Fitting an antibody to a Prevotella AcrR-family regulator

The surface this antibody Fv covers is a patchwork of hydrophobic and charged side chains, spread over helices and adjoining loops. It belongs to an AcrR-family DNA-binding transcriptional regulator from an unclassified Prevotella. All structures and binding outcomes here are computed, not measured.

Target: MAKVTAYRQELKGRILKESIKEFKKNGIKQVKMDDIANNLSISKRTLYEIYPNKEELLLEGLRAEHEERNLEFMRFMAMGNRSVIDVFVQFFKMEMRSFATVSPLYFSDIHKFPNAVSYLSELHEESQSKSKEFLQKGVEEGFFREDVNFEIVSRMGQATMQHVMQIQLYKQYSLQHIFRNVILLLIRGICTQRGVKVVDEMLEKL

Starting antibody: VH: QVQLQESGPGLVAPSQSLSITCTVSGFSLTDAAINWVRQPPGKGLEWLGMIWANGKASYNSALKSRLSISKDNSKSQVFLKMNSLHTDDTARYYCARMELFAAKYWGQGTTLTVSS VL: DIVLTQSPASLSASVGETVTITCRASGNIFEFLAWYQQKQGKSPQLLVYYAAILADGVPSRFSGSGSGTQYSLKINSLQPEDFGSYYCQHLGSPPYTFGGGTKLEIK

Predicted structure:
Amino acid sequence: MAKVTAYRQELKGRILKESIKEFKKNGIKQVKMDDIANNLSISKRTLYEIYPNKEELLLEGLRAEHEERNLEFMRFMAMGNRSVIDVFVQFFKMEMRSFATVSPLYFSDIHKFPNAVSYLSELHEESQSKSKEFLQKGVEEGFFREDVNFEIVSRMGQATMQHVMQIQLYKQYSLQHIFRNVILLLIRGICTQRGVKVVDEMLEKL
Amino acid sequence: QVQLQESGPGLVAPSQSLSITCTVSGFSLTDAAINWVRQPPGKGLEWLGMIWANGKASYNSALKSRLSISKDNSKSQVFLKMNSLHTDDTARYYCARMELFAAKYWGQGTTLTVSS
Amino acid sequence: DIVLTQSPASLSASVGETVTITCRASGNIFEFLAWYQQKQGKSPQLLVYYAAILADGVPSRFSGSGSGTQYSLKINSLQPEDFGSYYCQHLGSPPYTFGGGTKLEIK
């Protein structure tokens, strides 16, 4: 009993890792559960006993990704005294890496999975609350302008990226290139002169 | 090296006004927010307010009507003013430099006694 | 305004023991929480920020944890220099209120 349970838990982790890799490479709709089982040299029956369908597998993958990103952020914070701009640049680097290494089909396919959309919506609300607090610290410390309505700016950023996916602009420009241009417009617009100088210096190193 | 030092009158009569100065060095007040915190004898810490890098201030909700925080960037000084003093305002008063997630640098504090 | 409820208000412990102090927020503060140590007659000193990150020079026997509304400071293998008062502070939106404090005394 304990040996079988430990084996199943180890296998569950391997299935999740392989599935996330394939989803990010090829998009979610194109990857079949059969392909995942074949890549791991396990039976379809074994795979379905652990993950009954692709949507549950995707949801667990999104949870695991969220945990990994939180750990990466905490390690970054532990490396020394950080400013609001340092936090922004770290977020920017993490997103740029994602857009450089993940198929646009992954991002577009997620919207076809109701449980994943619901989960991401919950994460978005938490992220908005945290972002509000970070932005306030930036205003207090002199990096961000106080005369900017950050809710309006955030909504425009979201609408912009939503439109990018709707019109499939990623077929003409990489998502990395699109994101860089969108975020530079927004961040420079909310910065003070000091904030712009620091952001520009950090981006020169990228 | 970042340093903060408070100076004030020490002893003040009830109903009078308080003015305490925080003098900073090792950084510019245009690049930092400064908090004011007090501690009555034998009691805990109480946040009074802060002044932002841009000169705006936030205040403790219960004390807002009696507090004013201002600064002179060129003199590297922050001023805490409090009106209508009570004996309950007897405390050690600190200024502290706020960094993103904490008050990392503190002054030594200055004691105010409000005594009739 | 966010209210921080810190417990216990006082705690007696021996050198070498492990103690835990808790700080509960009246609303979600999203890990914007700091812990301070204050020795009698001295200014507060930062121990932990962002709920779990040790400030420079703080011994690894200190650790912070928590999320949402529940936070803890843990001190492993207490040393003589660890006795004093401890405060949590939230740093979400102003006002940046403190917990009521915990006095840690030698048993």

HC and LC mark heavy- and light-chain residues, numbered sequentially along each chain; unmarked residues are the target's. Each variant is built on and compared with the template, the best design so far.

1. Q: HC D31 forms a salt bridge with R194, HC A32 grazes E140 and E141, and HC K104 hydrogen-bonds to N81. Which way, if any, would HC D31Y/A32K/K104H move predicted binding? A: Sharply downward, with no reliable pose. Removing the charge that pairs with R194 may contribute.

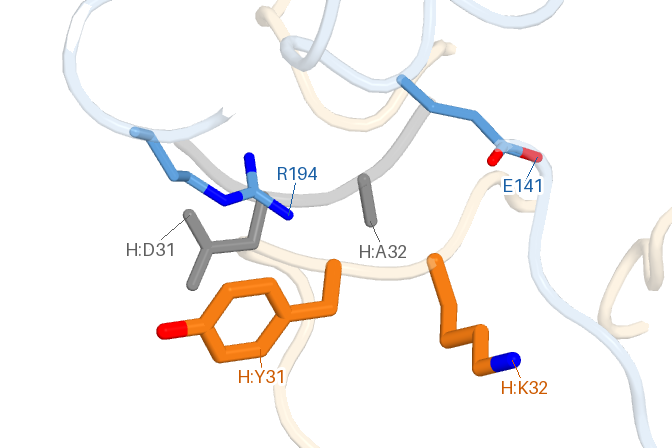
HC D31Y/A32K near E141 and R194, with old side chains gray, new ones orange and target residues blue. These views use one predicted model apiece and draw its polar contacts as dashes; the text counts only contacts that most of the models share.

2. Q: LC F30 rests on E126, S129 and K130, LC F32 on E133, and LC D56 brushes N81. Is LC F30W/F32P/D56N predicted to bind more strongly? A: No, far more weakly, and its placement is uncertain. Proline may distort the loop facing this helix.

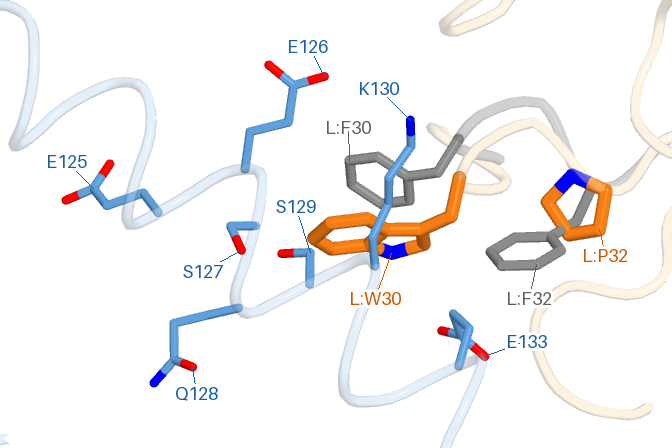
LC F30W/F32P on the template's pose, near E126, S129, K130 and E133.

3. Q: HC M50 and HC W52 lie against E140, the latter also against V139, while HC K104 bonds to N81. Briefly: HC M50K/W52H/K104N and predicted binding? A: Badly impaired, with no dependable complex. Even beside a glutamate, nonpolar packing may be worth more than added charge.

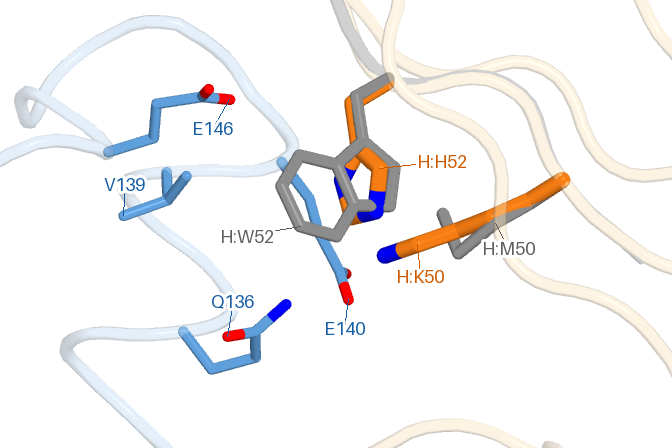
HC M50K/W52H on the template's pose, near V139 and E140.

4. Q: HC W52 covers V139 and E140, HC K104 bonds to N81, and LC F30 meets E126, S129 and K130. True or false: HC W52F/K104R with LC F30H would cost predicted binding. A: False; it gains binding and becomes the template. HC F52 keeps both partners, HC R104 only grazes N81, and LC H30 stays on S129 and K130. HC L100 trades S83 for F134, and LC P94 reaches Q136. Histidine plausibly suits its polar surroundings, though no replacement is tested alone.

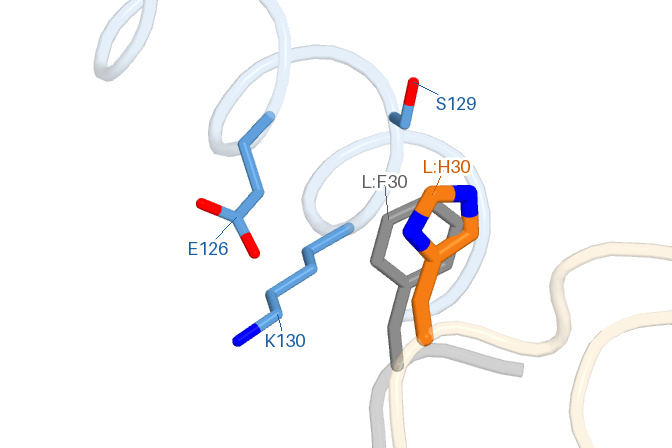
LC F30H beside E126, S129 and K130.

5. Q: HC M98 has no steady contact, HC F101 sits on M77 and F134, and LC P94 on Q136. What is the predicted consequence of HC M98L/F101L with LC P94A? A: Reduced binding. HC L101 keeps only M77, while HC L98 and LC A94 make no lasting contact. HC F52 also loses V139, and LC Y96 its bond to K137, so the interface may have loosened in several places.

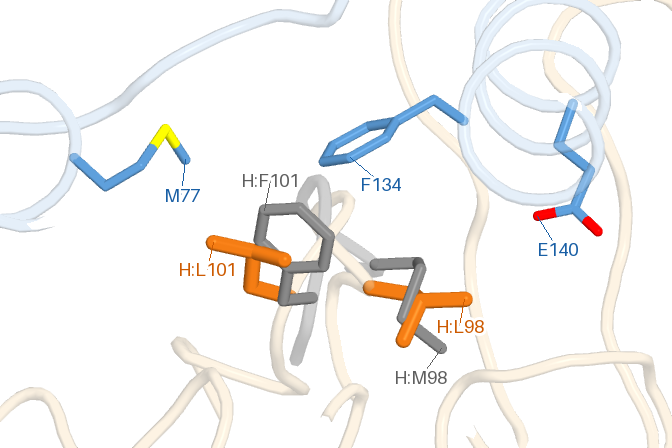
HC M98L/F101L with M77, F134 and E140.

6. Q: HC F101 touches M77 and F134; HC A102 and HC A103 have no steady partners. Where does HC F101L/A102S/A103L land relative to the template? A: Far below it in the prediction, without a trustworthy pose. The alanines may help shape their loop.

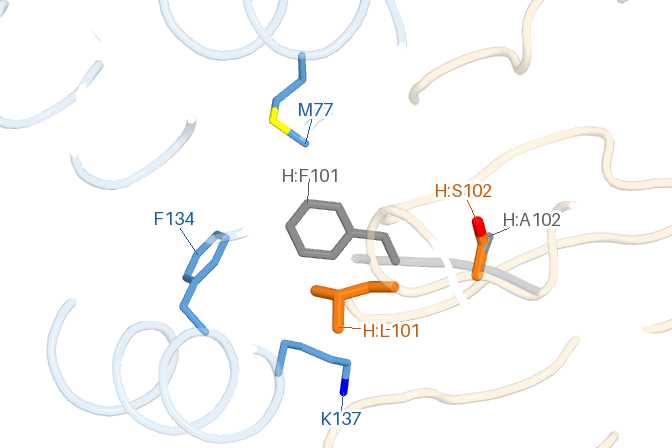
HC F101L/A102S on the template's pose, near M77, F134 and K137.

7. Q: HC A57 makes no steady contact, HC F101 touches M77 and F134, and LC Y96 hydrogen-bonds to K137 and E140. Which way, if any, would HC A57P/F101L with LC Y96H move predicted binding? A: Upward, making this the template. LC H96 keeps the K137 bond and HC L101 keeps M77. LC Y50 picks up F134, HC L100 gains R82 and S83, and LC P94 leaves Q136. HC P57 has no steady partner but may stiffen its loop. HC F101L also appears in variants 5 and 6, so its companions seem to decide the result.

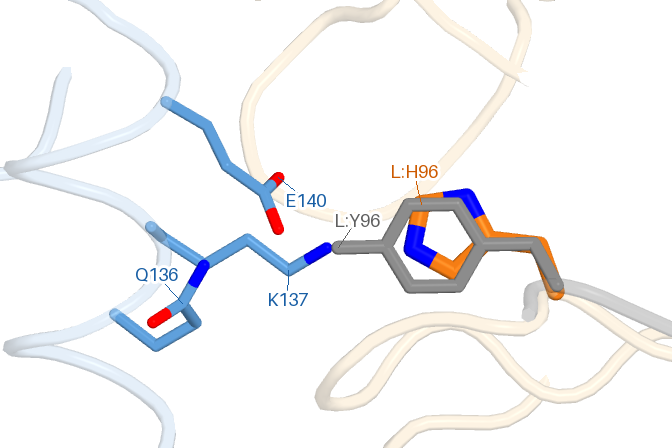
LC Y96H with Q136, K137 and E140.

8. Q: HC E99 skims N81, LC Y50 covers F73, M74 and F134 while bonding to K130, and LC S93 bonds to E133. Is HC E99L with LC Y50K/S93D predicted to bind more strongly? A: No, much more weakly, in a different pose. LC K50 finds no steady partner, HC L99 grazes Q172, and LC D93 pairs with K29 and K112, close to D109. Lysine probably suits the original hydrophobic patch poorly, and aspartate could repel E133.

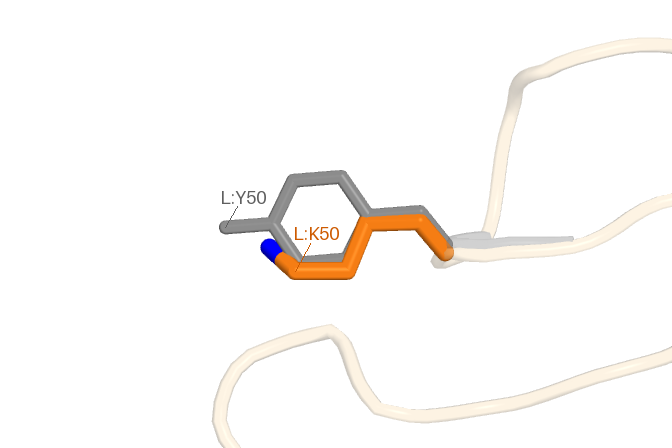
LC Y50K, with the template overlaid on the variant's pose and no target residue near enough to draw.

9. Q: HC L101 rests on M77, LC H30 bonds to E126 and touches S129 and K130, and framework residue LC Y49 bonds to M77's backbone. Briefly: HC L101I with LC H30Q/Y49L and predicted binding? A: Greatly impaired. HC I101 adds K137, but LC Q30 keeps only S129 and LC L49 just brushes M77. New heavy-chain backbone bonds apparently cannot offset these losses and thinner packing on V139, E140 and R194.

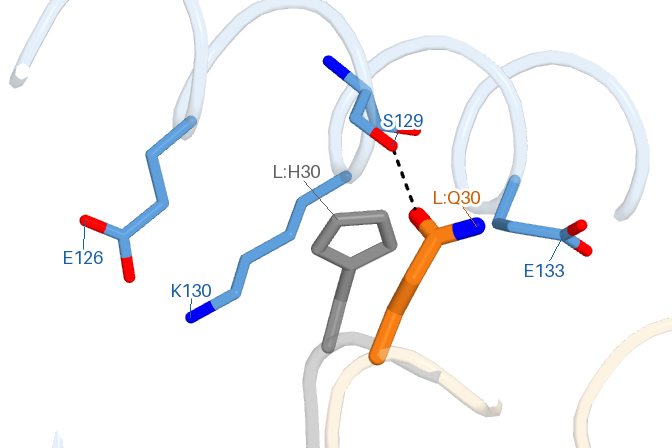
LC H30Q with E126, S129, K130 and E133.

10. Q: LC E31 pairs with K130 near the like-charged E126, LC L91's backbone bonds to K137, and LC P94 now touches E140. True or false: LC E31P/L91Q/P94V would cost predicted binding. A: True, heavily, and no convincing pose emerges. The salt bridge cannot form, and adding or removing proline may reshape both loops.

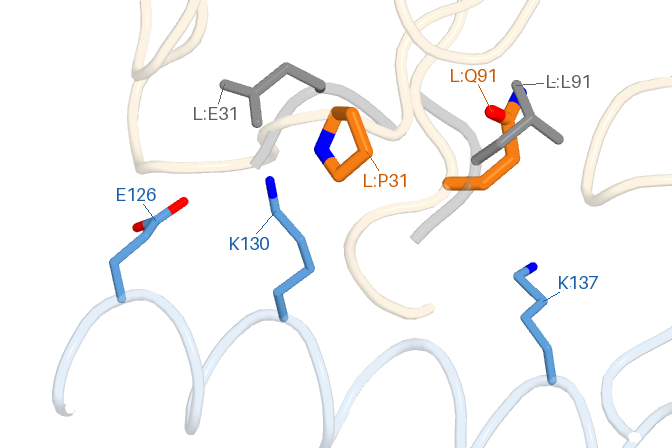
LC E31P/L91Q on the template's pose, near E126, K130 and K137.

11. Q: HC T30 grazes E141 and R194, HC F52 covers V139 and E140, and LC F32 lies on K130, E133 and F134. What is the predicted consequence of HC T30Y/F52Y with LC F32W? A: Greatly reduced binding, with the pose unresolved. Every replacement adds bulk, so crowding is plausible, although HC position 52 has accommodated tryptophan.

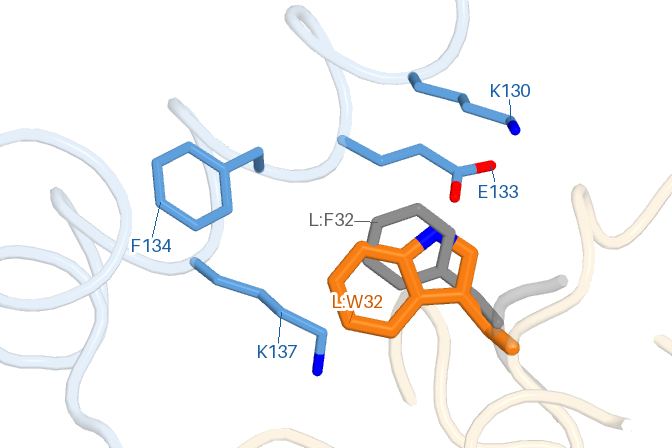
LC F32W with K130, E133, F134 and K137.

12. Q: HC K56 pairs with E146, HC L100 nestles among R82, S83, V84, F134 and K137, and LC I53 touches M74, M77 and A78. Where does HC K56Q/L100N with LC I53P land? A: Far below the template in predicted binding, with no reliable placement. Losing a charge pair while altering both hydrophobic side chains probably removes too much.

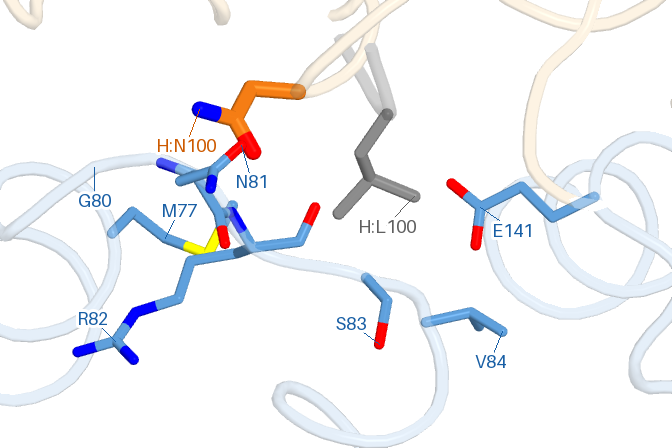
HC L100N on the template's pose, near R82, S83, V84 and E141.

13. Q: HC F52 covers V139 and E140, LC F32 touches K130, E133 and F134, and LC S93 bonds to E133. Which way, if any, would HC F52S with LC F32Y/S93T move predicted binding? A: Steeply downward. LC T93 preserves the E133 bonds, but HC S52 loses V139. LC Y32 bonds to K130's backbone and leaves F134, while HC L100 loses S83 and F134. Diminished hydrophobic packing is a likely cause.

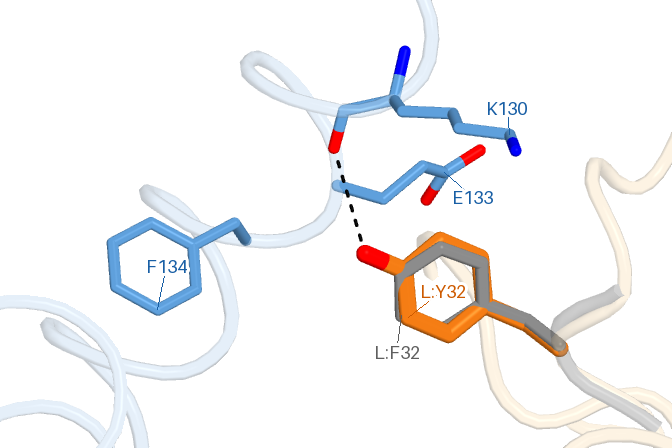
LC F32Y with K130, E133 and F134.

14. Q: HC A53 touches E141 and bonds backbone to backbone with E140, HC L100 sits by V84 and F134, and LC S93 bonds to E133. Is HC A53L/L100Y with LC S93V predicted to bind more strongly? A: No, far more weakly, with no credible pose. The larger heavy-chain residues may not fit, and valine lacks serine's hydroxyl.

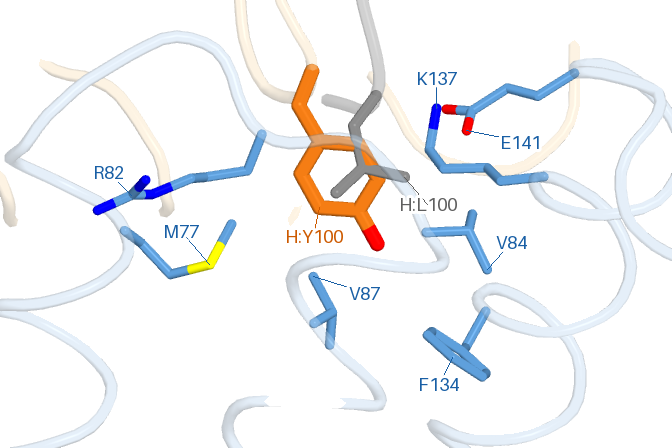
HC L100Y among R82, V84, F134 and K137.

15. Q: HC L100 spans R82, S83, V84, F134 and K137, LC Y49 bonds to M77's backbone, and LC L91's backbone bonds to K137. Briefly: HC L100T with LC Y49D/L91R and predicted binding? A: Severely impaired. HC T100 bonds to E141 but leaves R82 and S83, and LC D49 loses M77. LC R91 keeps its backbone bond but brings positive charge beside K137. That repulsion may explain why LC G92 and LC H96 both release this lysine.

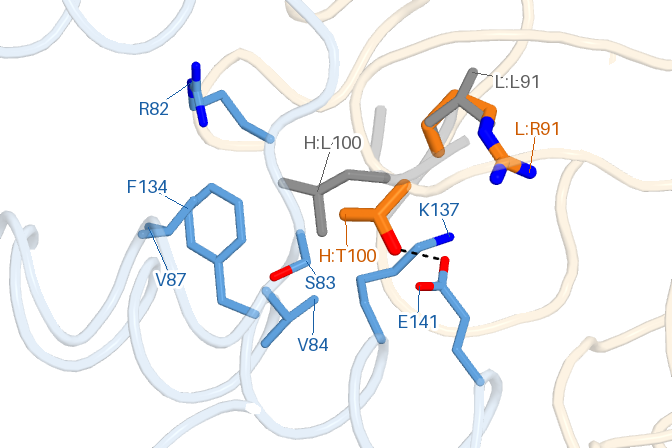
HC L100T and LC L91R with V84, F134, K137 and E141.

16. Q: LC Y50 and LC I53 together cover F73, M74, M77, A78 and F134, while LC L91's backbone holds K137. True or false: LC Y50L/I53K/L91Y would cost predicted binding. A: True, a great deal, and the pose is uncertain. Removing a ring and adding charge probably both work against this hydrophobic patch.

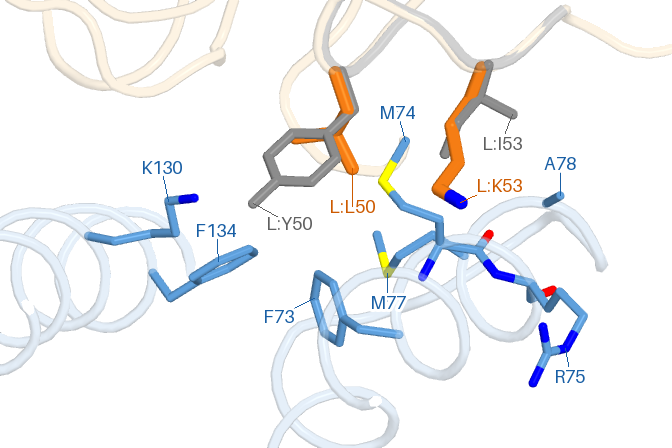
LC Y50L/I53K on the template's pose, near F73, M74, M77 and A78.

17. Q: LC F32 touches K130, E133 and F134, LC Y49 bonds to M77's backbone, and LC S93 to E133. What is the predicted consequence of LC F32Y/Y49S/S93T? A: Much reduced binding. LC Y32 keeps only E133 and LC S49 loses M77, though LC T93 retains its bonds and adds Q136. As in variant 13, HC L100 loses contacts, here S83, V84 and F134, suggesting that the shared LC F32Y/S93T pair disturbs neighboring packing.

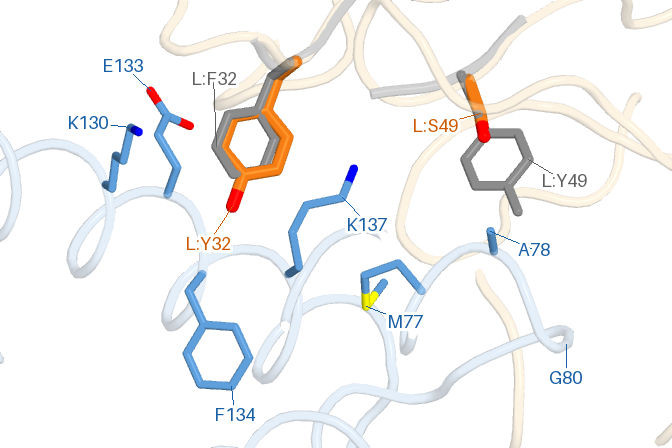
LC F32Y/Y49S with M77, K130, E133 and F134.

The best design is variant 7, carrying HC W52F/A57P/F101L/K104R and LC F30H/Y96H. It has a confidently modelled interface and is predicted to bind far better than the starting antibody.

Final antibody: VH: QVQLQESGPGLVAPSQSLSITCTVSGFSLTDAAINWVRQPPGKGLEWLGMIFANGKPSYNSALKSRLSISKDNSKSQVFLKMNSLHTDDTARYYCARMELLAARYWGQGTTLTVSS VL: DIVLTQSPASLSASVGETVTITCRASGNIHEFLAWYQQKQGKSPQLLVYYAAILADGVPSRFSGSGSGTQYSLKINSLQPEDFGSYYCQHLGSPPHTFGGGTKLEIK

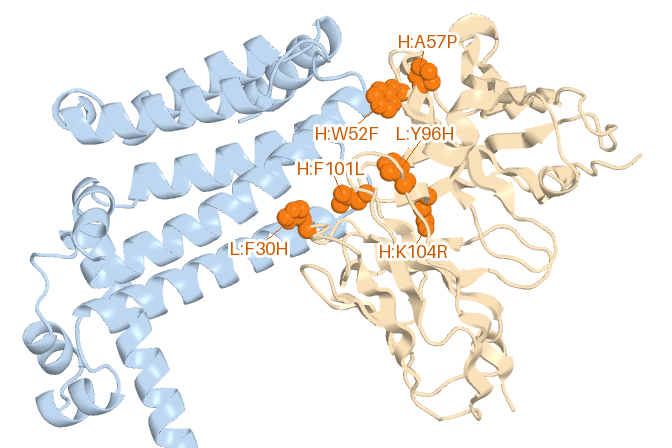
The final complex, with the target pale blue, the antibody pale orange and side chains that differ from the start as orange spheres.

What does this target want? Replacements always come in groups, so preferences at single positions are inferences. The predictions favor hydrophobic cover over F73, M74, M77, V84 and F134, supplied by leucine at HC 100 and 101, phenylalanine at LC 32, tyrosine at LC 50 and isoleucine at LC 53. They also favor a nonpolar ring at HC 52 against V139 and E140.

Around that packing, the favored design pairs HC D31 with R194, HC K56 with E146 and LC E31 with K130. It hydrogen-bonds LC H30 to E126, LC Y49 to M77's backbone and LC S93 to E133, and holds K137 with LC H96 and the backbone of LC L91 and LC G92.

The predictions argue against charge on the hydrophobic patch, positive charge beside K137, polar or bulkier residues at HC 100, and replacing LC F32 or LC Y49.